# Reading a nanobody interface with a Tim44-like domain

The target is a Tim44-like domain-containing protein from Pseudomonadota, possibly a single domain of it. Its site lies mostly on beta strands, where aliphatic and aromatic side chains sit among charged ones. The binder is a nanobody that meets this surface with its three CDR loops and part of its framework.

Target sequence: MYAEIKLDIDERHGATQRTEVVTLNADVLEASEEGHRQIVSVRFHGMLREDSEQATPFDETWHLSRPADASRGWVVAGIQQNI

Starting nanobody: QVQLVESGGGLVQAGGSLRLSCAASGNLSIFNIVGWYRQTPGSQRELVATILIIRGSGAGNTNYVDSVKGRFTISGDNAKNTVYLQMSSLKPEDTAVYYCNLIQISLSERGVDDYWGQGTQVTVSS

In silico complex, binder last:
Amino acid sequence: MYAEIKLDIDERHGATQRTEVVTLNADVLEASEEGHRQIVSVRFHGMLREDSEQATPFDETWHLSRPADASRGWVVAGIQQNI
Amino acid sequence: QVQLVESGGGLVQAGGSLRLSCAASGNLSIFNIVGWYRQTPGSQRELVATILIIRGSGAGNTNYVDSVKGRFTISGDNAKNTVYLQMSSLKPEDTAVYYCNLIQISLSERGVDDYWGQGTQVTVSS
Repeated sequence: MYAEIKLDIDERHGATQRTEVVTLNADVLEASEEGHRQIVSVRFHGMLREDSEQATPFDETWHLSRPADASRGWVVAGIQQNI
Repeated sequence: QVQLVESGGGLVQAGGSLRLSCAASGNLSIFNIVGWYRQTPGSQRELVATILIIRGSGAGNTNYVDSVKGRFTISGDNAKNTVYLQMSSLKPEDTAVYYCNLIQISLSERGVDDYWGQGTQVTVSS
């Protein structure tokens, strides 16, 4: 399910590969509480360019969670590729 | 490091209004999800509203829990690194400590960090 994509979208240069975000959009799809956990789901989608190649689309949804009792902070519970 | 400071709480009569502020300082990422939560003694922190903040652009979409839809509005001011919660038509059941949370998203690291303020009391009298 999870595809590992190395993205260098901050100012730091990657070791062997350069990825440039050409466009990037984000949408919070859900912010809810489920049982004893709080859930935030955010979709990231846009276009990437690697090593000066043609831009290609990306589209993925991040699922974030935390226990509602505040025992721990938010973590990435999963990442889903939409394409 | 990110620090959050809430302000704007206080005592208000039912039907009244308050505006909460959450000012952020420190090293913000490009994508942050800012949320307001509230808690009464003996209960868990309840999600109230979220807003997507994109540094250098503007506020993205918002989300609200059903109990506050139509009464509360979350908004952002990127120039001030501040998020607001405008609360209107307040009810006694809105009485709580309100906390600001910032989820700092790193797409390159595929991870998040989050930060909390210390809270601000809102008391709605009938």

All structures and outcomes here are computed predictions, and none has been measured. Residues are numbered sequentially along each chain, without an antibody scheme. Each mutant alters the nanobody and is compared with its parent, the working design, which is the best so far.

## CDR1 and CDR3 on the target's strands

What happens with Ile33Val/Ile103Trp/Leu107Ala/Ser108Asp?

Prediction: The mutant scores far below the starting design. Originally, Ile33 rests on target Val28, Val40 and Val42, Ile103 on target Leu64 and Trp74, and Leu107 on target Leu24, Phe44 and Trp62, while Ser108 has no steady partner. The mutant cannot be placed reliably. Valine and alanine may leave gaps while tryptophan crowds its neighbours.

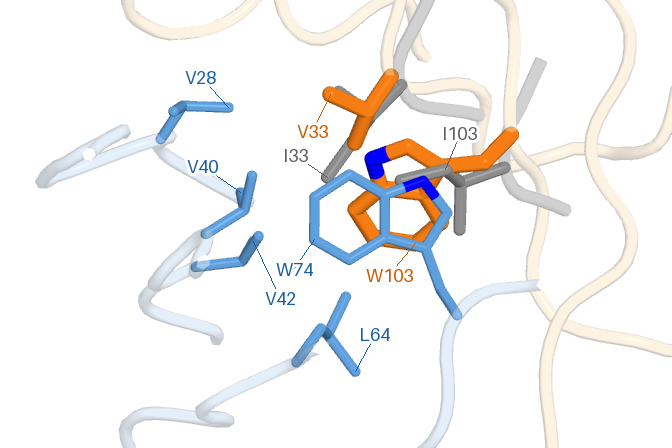
Ile103Trp and Ile33Val are shown with old side chains gray, new ones orange, and target Val28, Val40, Val42, Leu64 and Trp74 blue. In every panel, a dashed line is a polar contact in that particular model; the text follows the consensus of the predictions, so the two can differ.

How does CDR3 take Leu107Phe/Arg110Asn?

Prediction: This pair scores below the start. Phe107 keeps target Phe44 and Trp62, leaves Leu24, and reaches Ile9, Arg12 and Phe58. Asn110 hydrogen-bonds to target Arg12, but gives up arginine's salt bridge to target Glu60 and its packing on Trp62. Those losses may outweigh the gains.

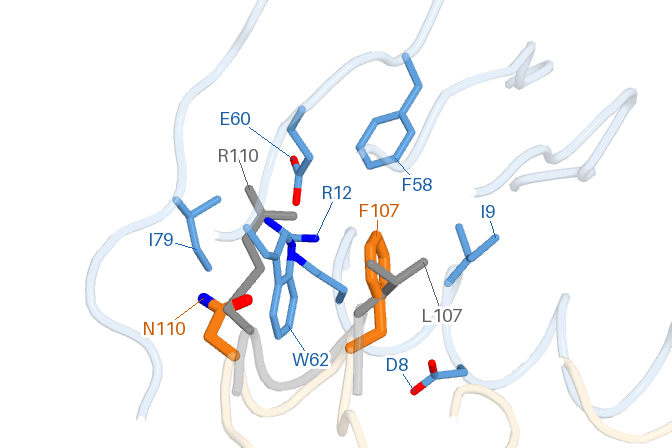
Leu107Phe/Arg110Asn appears with target Ile9, Arg12, Phe58, Glu60 and Trp62.

What about Phe31Met/Leu107Met/Ser108Ile/Arg110Ile?

Prediction: It scores below the start. The changes remove the Phe31 ring from target Leu24, Ala26 and Phe44, along with the charge that pairs with target Glu60. No trustworthy pose shows where the replacements go, but hydrophobic character alone seems insufficient.

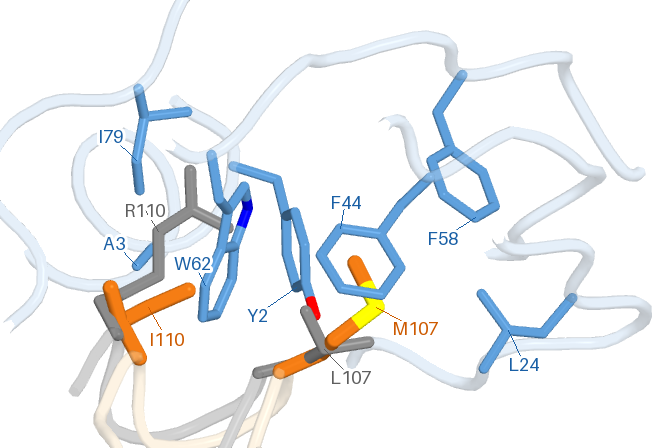
Arg110Ile and Leu107Met are drawn with target Leu24, Phe44, Trp62 and Ile79.

Where does Leu107Phe/Ser108Ala land?

Prediction: It scores above the start and becomes the working design. Phe107 retains leucine's target partners, Leu24, Phe44 and Trp62, and adds Ile9 and Phe58. Ala108 grazes target Ile9, where serine has no steady contact. The larger ring plausibly fills this hydrophobic patch better, although alanine may share the credit.

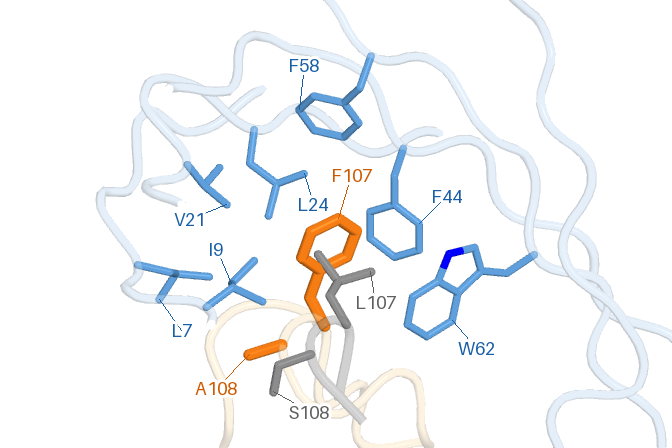
Leu107Phe/Ser108Ala is shown among target Ile9, Leu24, Phe44, Phe58 and Trp62.

What follows from Ile33Tyr/Ser106Ala?

Prediction: The score falls below the working design's. Tyr33 keeps target Val28 but trades Val42 for Val40, and position 106 still only brushes target Trp62. The framework loses contacts with target Ala31, Gln38 and Ala68, suggesting that the bulky tyrosine shifts the nanobody's body.

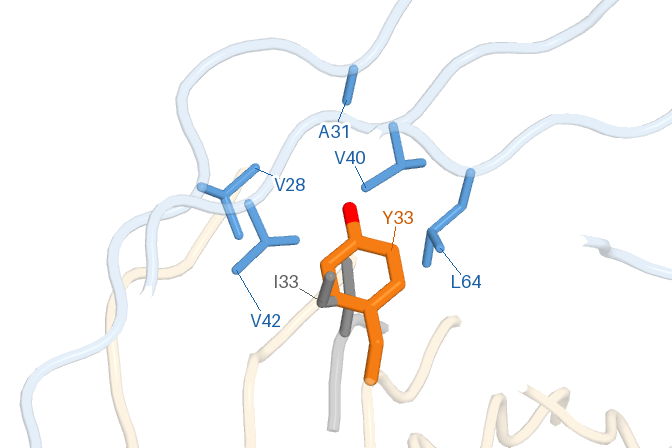
Ile33Tyr appears beside target Val28, Ala31, Val40 and Val42.

## Around target Trp62

How does Ser106Asn/Phe107Leu compare?

Prediction: It scores about level with the working design, which stays. Asn106 skims target Trp62 as serine does. Leu107 holds target Phe44 and Trp62 but lets go of Ile9, Leu24 and Phe58. The contacts do not explain why this costs so little.

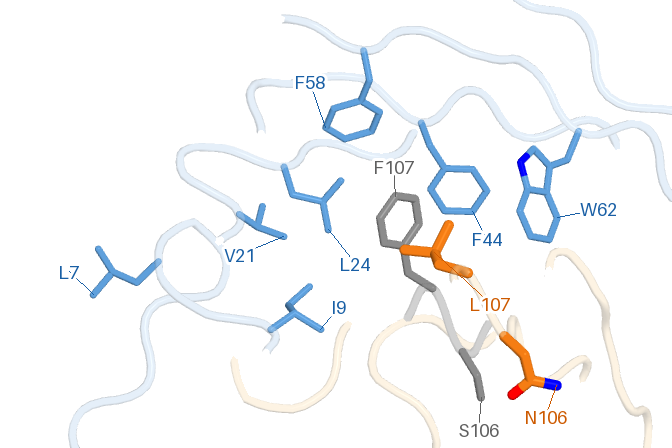
Ser106Asn/Phe107Leu is drawn with target Ile9, Leu24, Phe44, Phe58 and Trp62.

What does Ser57Gly/Ile105Lys do?

Prediction: This mutant scores far below the working design. Beforehand, Ser57 in CDR2 hydrogen-bonds to the backbone of target Tyr2, and Ile105 in CDR3 lies against target Phe44 and Trp62. The new pose is uncertain. Burying lysine's charge against those rings is a likely penalty, though losing the serine could also matter.

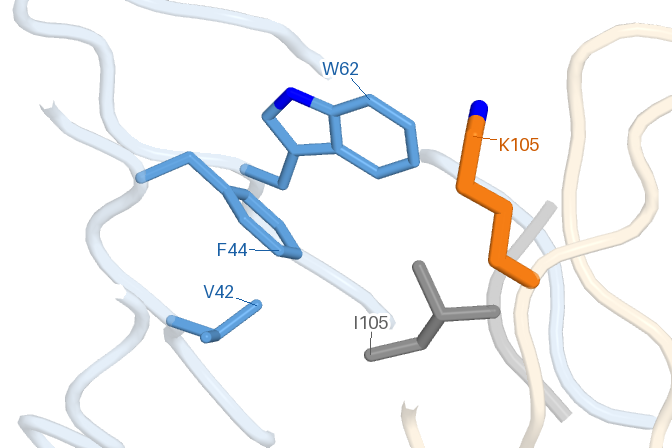
Ile105Lys is laid onto the earlier design's pose beside target Val42, Phe44 and Trp62.

What should we expect of Ser29Thr/Ser106Asn/Arg110Val/Asp113Thr?

Prediction: The combination scores above the working design, and all four changes carry forward. Val110 gives up target Glu60 and Ile79, keeps Trp62 and gains Arg12. Binder Phe107 now also meets target Arg12, and binder Ala108 settles against target Ile9. Asn106 remains marginal, and positions 29 and 113 have no steady partners before or after. A small, uncharged valine may let the loop approach the target's arginine, but no change is isolated here.

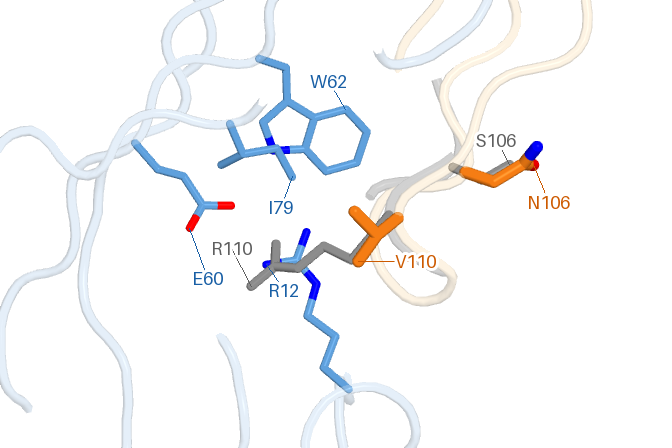
Arg110Val and Ser106Asn appear with target Arg12, Glu60, Trp62 and Ile79.

## From target Phe44 to Trp74

How does CDR1 respond to Phe31Leu/Ile33Met?

Prediction: The result scores below the new working design. Leu31 keeps target Leu24 and Phe44 but misses Ile5 and Ala26, while Met33 loses target Val28. Binder Glu109 also comes near target Glu11, a like charge. Both replacements are hydrophobic, so shape probably matters here.

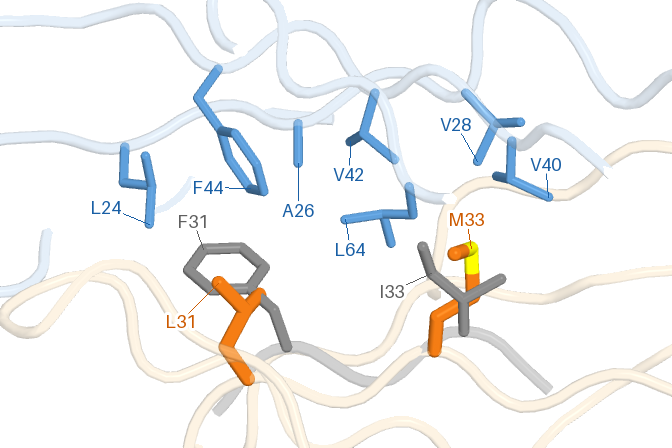
Phe31Leu/Ile33Met is shown with target Leu24, Ala26, Val28, Val42 and Phe44.

What comes of Asn101Trp/Phe107Leu?

Prediction: Its score is far below the working design's. Trp101 lies against target Trp74 without asparagine's hydrogen bond. Leu107 keeps target Phe44, Trp62 and a backbone hydrogen bond to Arg12, but loses packing on Leu7, Ile9, Arg12 and Leu24. Since leucine is tolerated in an earlier mutant, suspicion falls on Trp101, although the surrounding loop now differs.

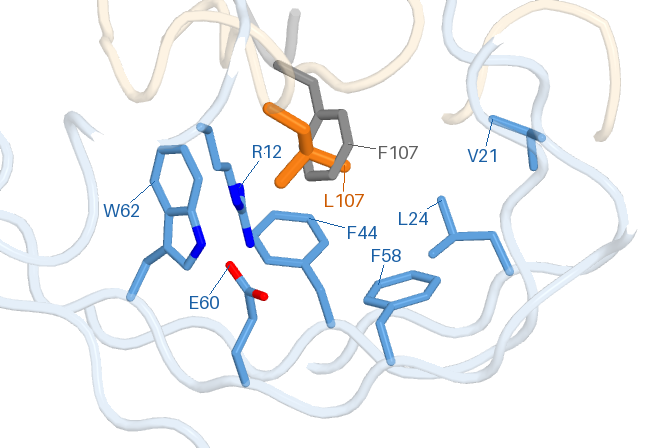
Phe107Leu is drawn among target Arg12, Leu24, Phe44, Phe58 and Trp62.

And Phe107Ile/Val112Phe?

Prediction: Together they score far below the working design. Isoleucine replaces the broadly engaged ring at 107, and phenylalanine replaces a valine nestled among target Leu64, Trp74, Val75 and Val76. With no dependable pose, we can only infer too little reach at one position or too much bulk at the other.

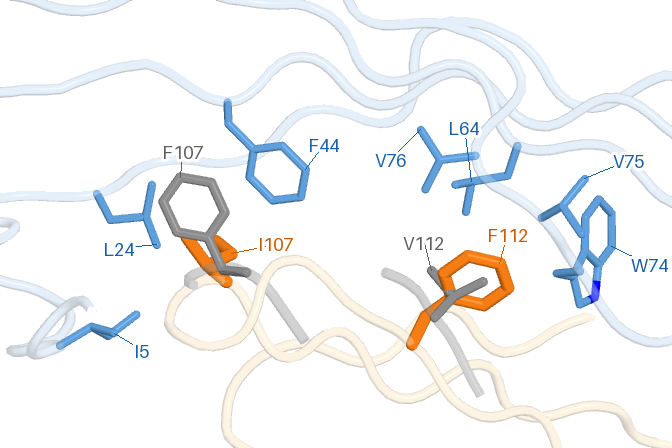
Phe107Ile/Val112Phe appears with target Leu24, Phe44, Leu64, Trp74 and Val76.

## The target's N-terminal segment and the aromatic patch

What is the effect of Ile30Met/Ile54Tyr?

Prediction: The score is essentially unchanged, and neither change is kept. Met30 rests on target Ile5 just as isoleucine does. Tyr54 in CDR2 keeps target Met1, loses Ala3, and hydrogen-bonds to the backbones of Met1 and Ala26. Binder Ile105 slips off target Trp62, perhaps offsetting the new bonds.

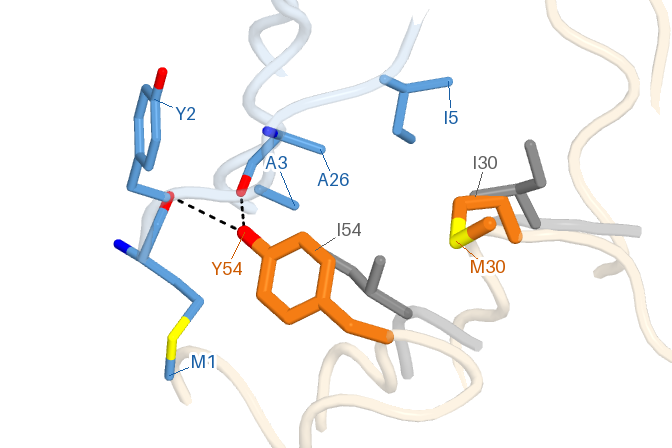
Ile30Met/Ile54Tyr is shown beside target Met1, Ala3, Ile5 and Ala26.

How does Phe31Val/Phe107Leu/Gly111Asn/Val112Ile fare?

Prediction: It scores far below the working design. Val31 retains only target Phe44, and Leu107 only target Leu24, Phe44 and Trp62. Ile112 adds target Trp62, while Asn111, like glycine, hardly touches the target. Removing both rings probably leaves the area around target Phe44 poorly filled.

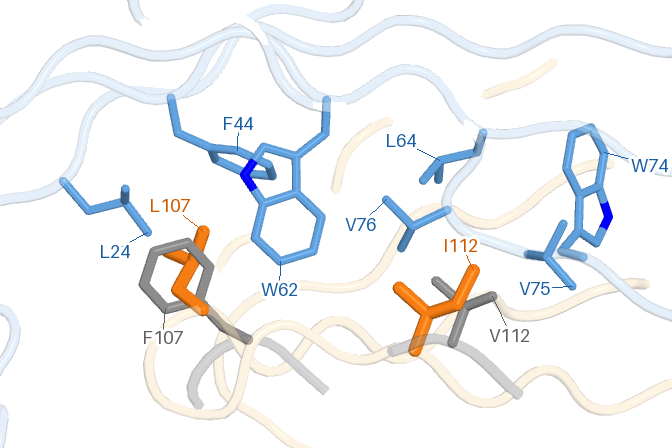
Phe107Leu and Val112Ile are drawn with target Phe44, Trp62, Leu64 and Trp74.

Where would you place Ile33Met/Gly111Met?

Prediction: This pair scores below the working design. Met33 keeps target Val28 and Val42 but loses Val40. Despite its length, Met111 only grazes target Trp62 and Val76, as glycine does. A branched isoleucine may fit the target's valines better than a flexible methionine.

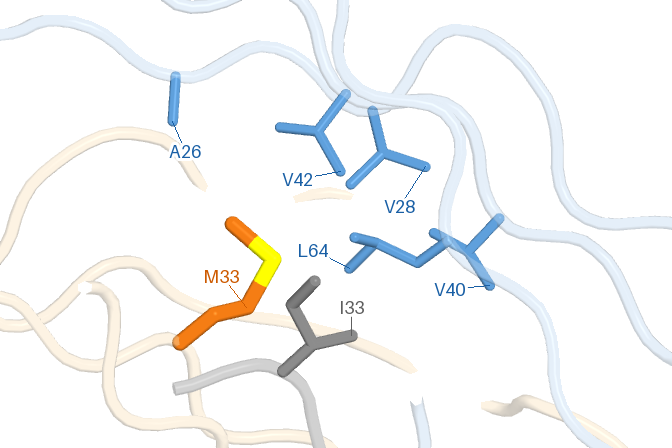
Ile33Met appears among target Val28, Val40 and Val42.

What happens with two arginines, Ile30Arg/Phe107Arg?

Prediction: The score drops far below the working design's. Arg30 trades packing on target Ile5 for a salt bridge to Asp8. Arg107 pairs with target Glu60 and keeps Phe44 and Trp62, but loses Leu7, Ile9, Arg12, Leu24 and Phe58. The salt bridges apparently cannot repay the lost packing and the cost of taking a charge out of water.

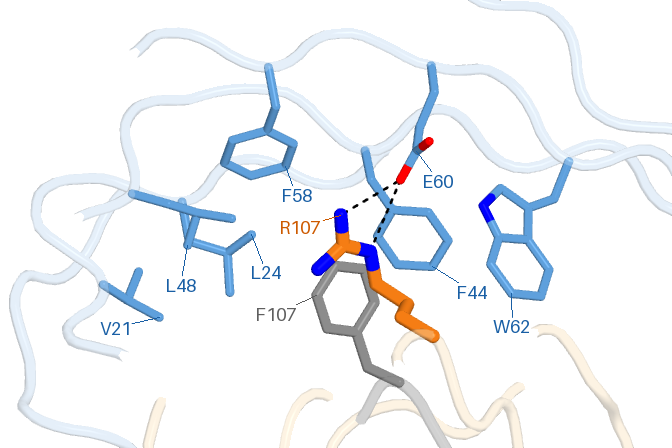
Phe107Arg is shown with target Leu24, Phe44, Phe58, Glu60 and Trp62.

What if Phe107Leu/Val110Arg restores two starting residues?

Prediction: The mutant scores below the working design. Arg110 regains target Glu60 and Ile79 but lacks valine's contact with Arg12, and Leu107 holds only target Phe44 and Trp62. This suggests that phenylalanine and valine, as a pair, suit the loop better than the originals.

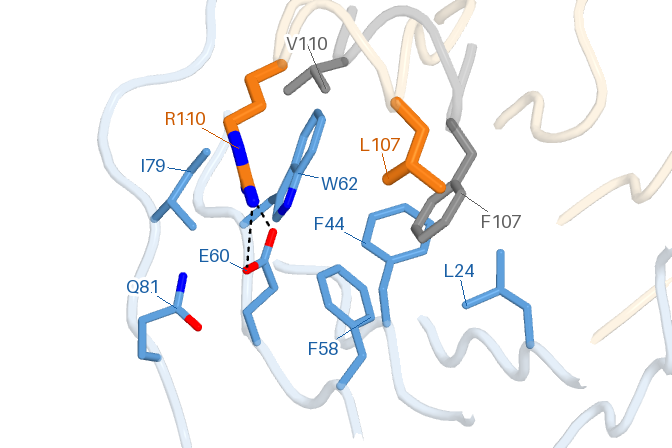
Phe107Leu/Val110Arg is drawn with target Phe44, Glu60, Trp62 and Ile79.

How does Ile30Leu/Gly111Asp compare?

Prediction: It scores above the working design, and both changes are kept. Leu30 leaves target Ile5 and lightly touches Ala3 and Leu24. Asp111 brushes target Trp62 and Val76, much as glycine does. Elsewhere, binder Phe31, Ile54 and Phe107 lose packing on target Ile5, Met1 and Arg12, respectively. The contacts do not account for the gain.

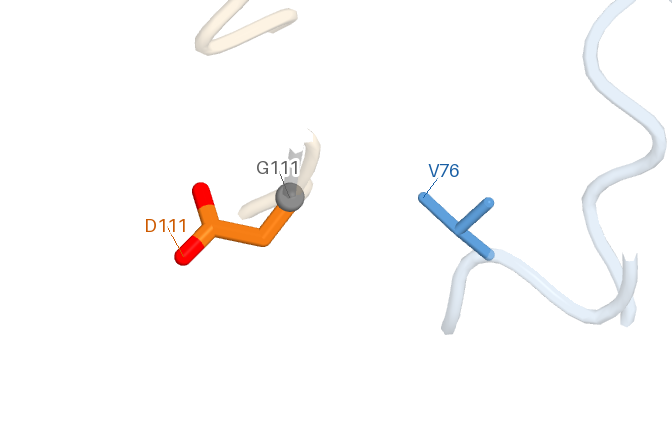
Gly111Asp appears beside target Val76.

## The whole interface

That last mutant is the best overall. It carries Ser29Thr/Ile30Leu/Ser106Asn/Leu107Phe/Ser108Ala/Arg110Val/Gly111Asp/Asp113Thr and scores far above the start, with moderate confidence in its predicted interface.

Final nanobody: QVQLVESGGGLVQAGGSLRLSCAASGNLTLFNIVGWYRQTPGSQRELVATILIIRGSGAGNTNYVDSVKGRFTISGDNAKNTVYLQMSSLKPEDTAVYYCNLIQINFAEVDVTDYWGQGTQVTVSS

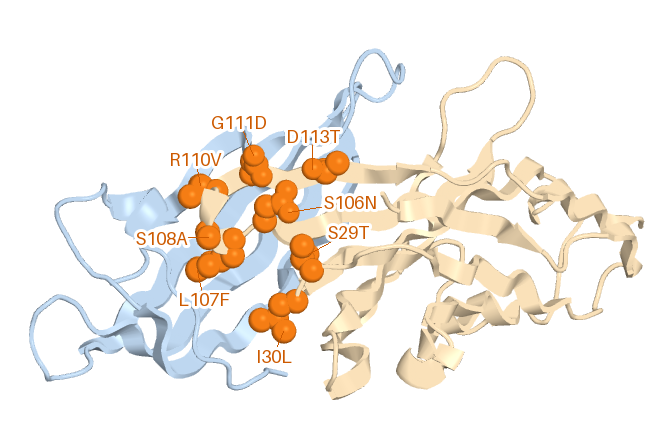
The final complex shows the target in pale blue, the binder in pale orange, and side chains that differ from the start as orange spheres.

So what does this target want? The predictions favor hydrophobic side chains of well-matched shape. On the binder, that means phenylalanine at 31 and 107 around target Leu24 and Phe44, and isoleucine at 33 against the target's valines. It also means branched aliphatic residues at 103, 105 and 112 along target Phe44, Trp62, Leu64 and Trp74. Binder Val110 is favored in company with Phe107, and a salt bridge to target Glu60 appears dispensable.

The best design also preserves the hydrogen bonds from binder Asn101 and Asp114 to target Trp74, and the framework's contacts with target Ala31, Gln38 and Arg66.

Because the changes come in groups, lessons about single positions remain inferences. Within that limit, the predictions favor avoiding positive charge at binder positions 105 and 107, large rings at 33, 101, 103 and 112, and smaller replacements for Phe31, especially when Phe107 shrinks too.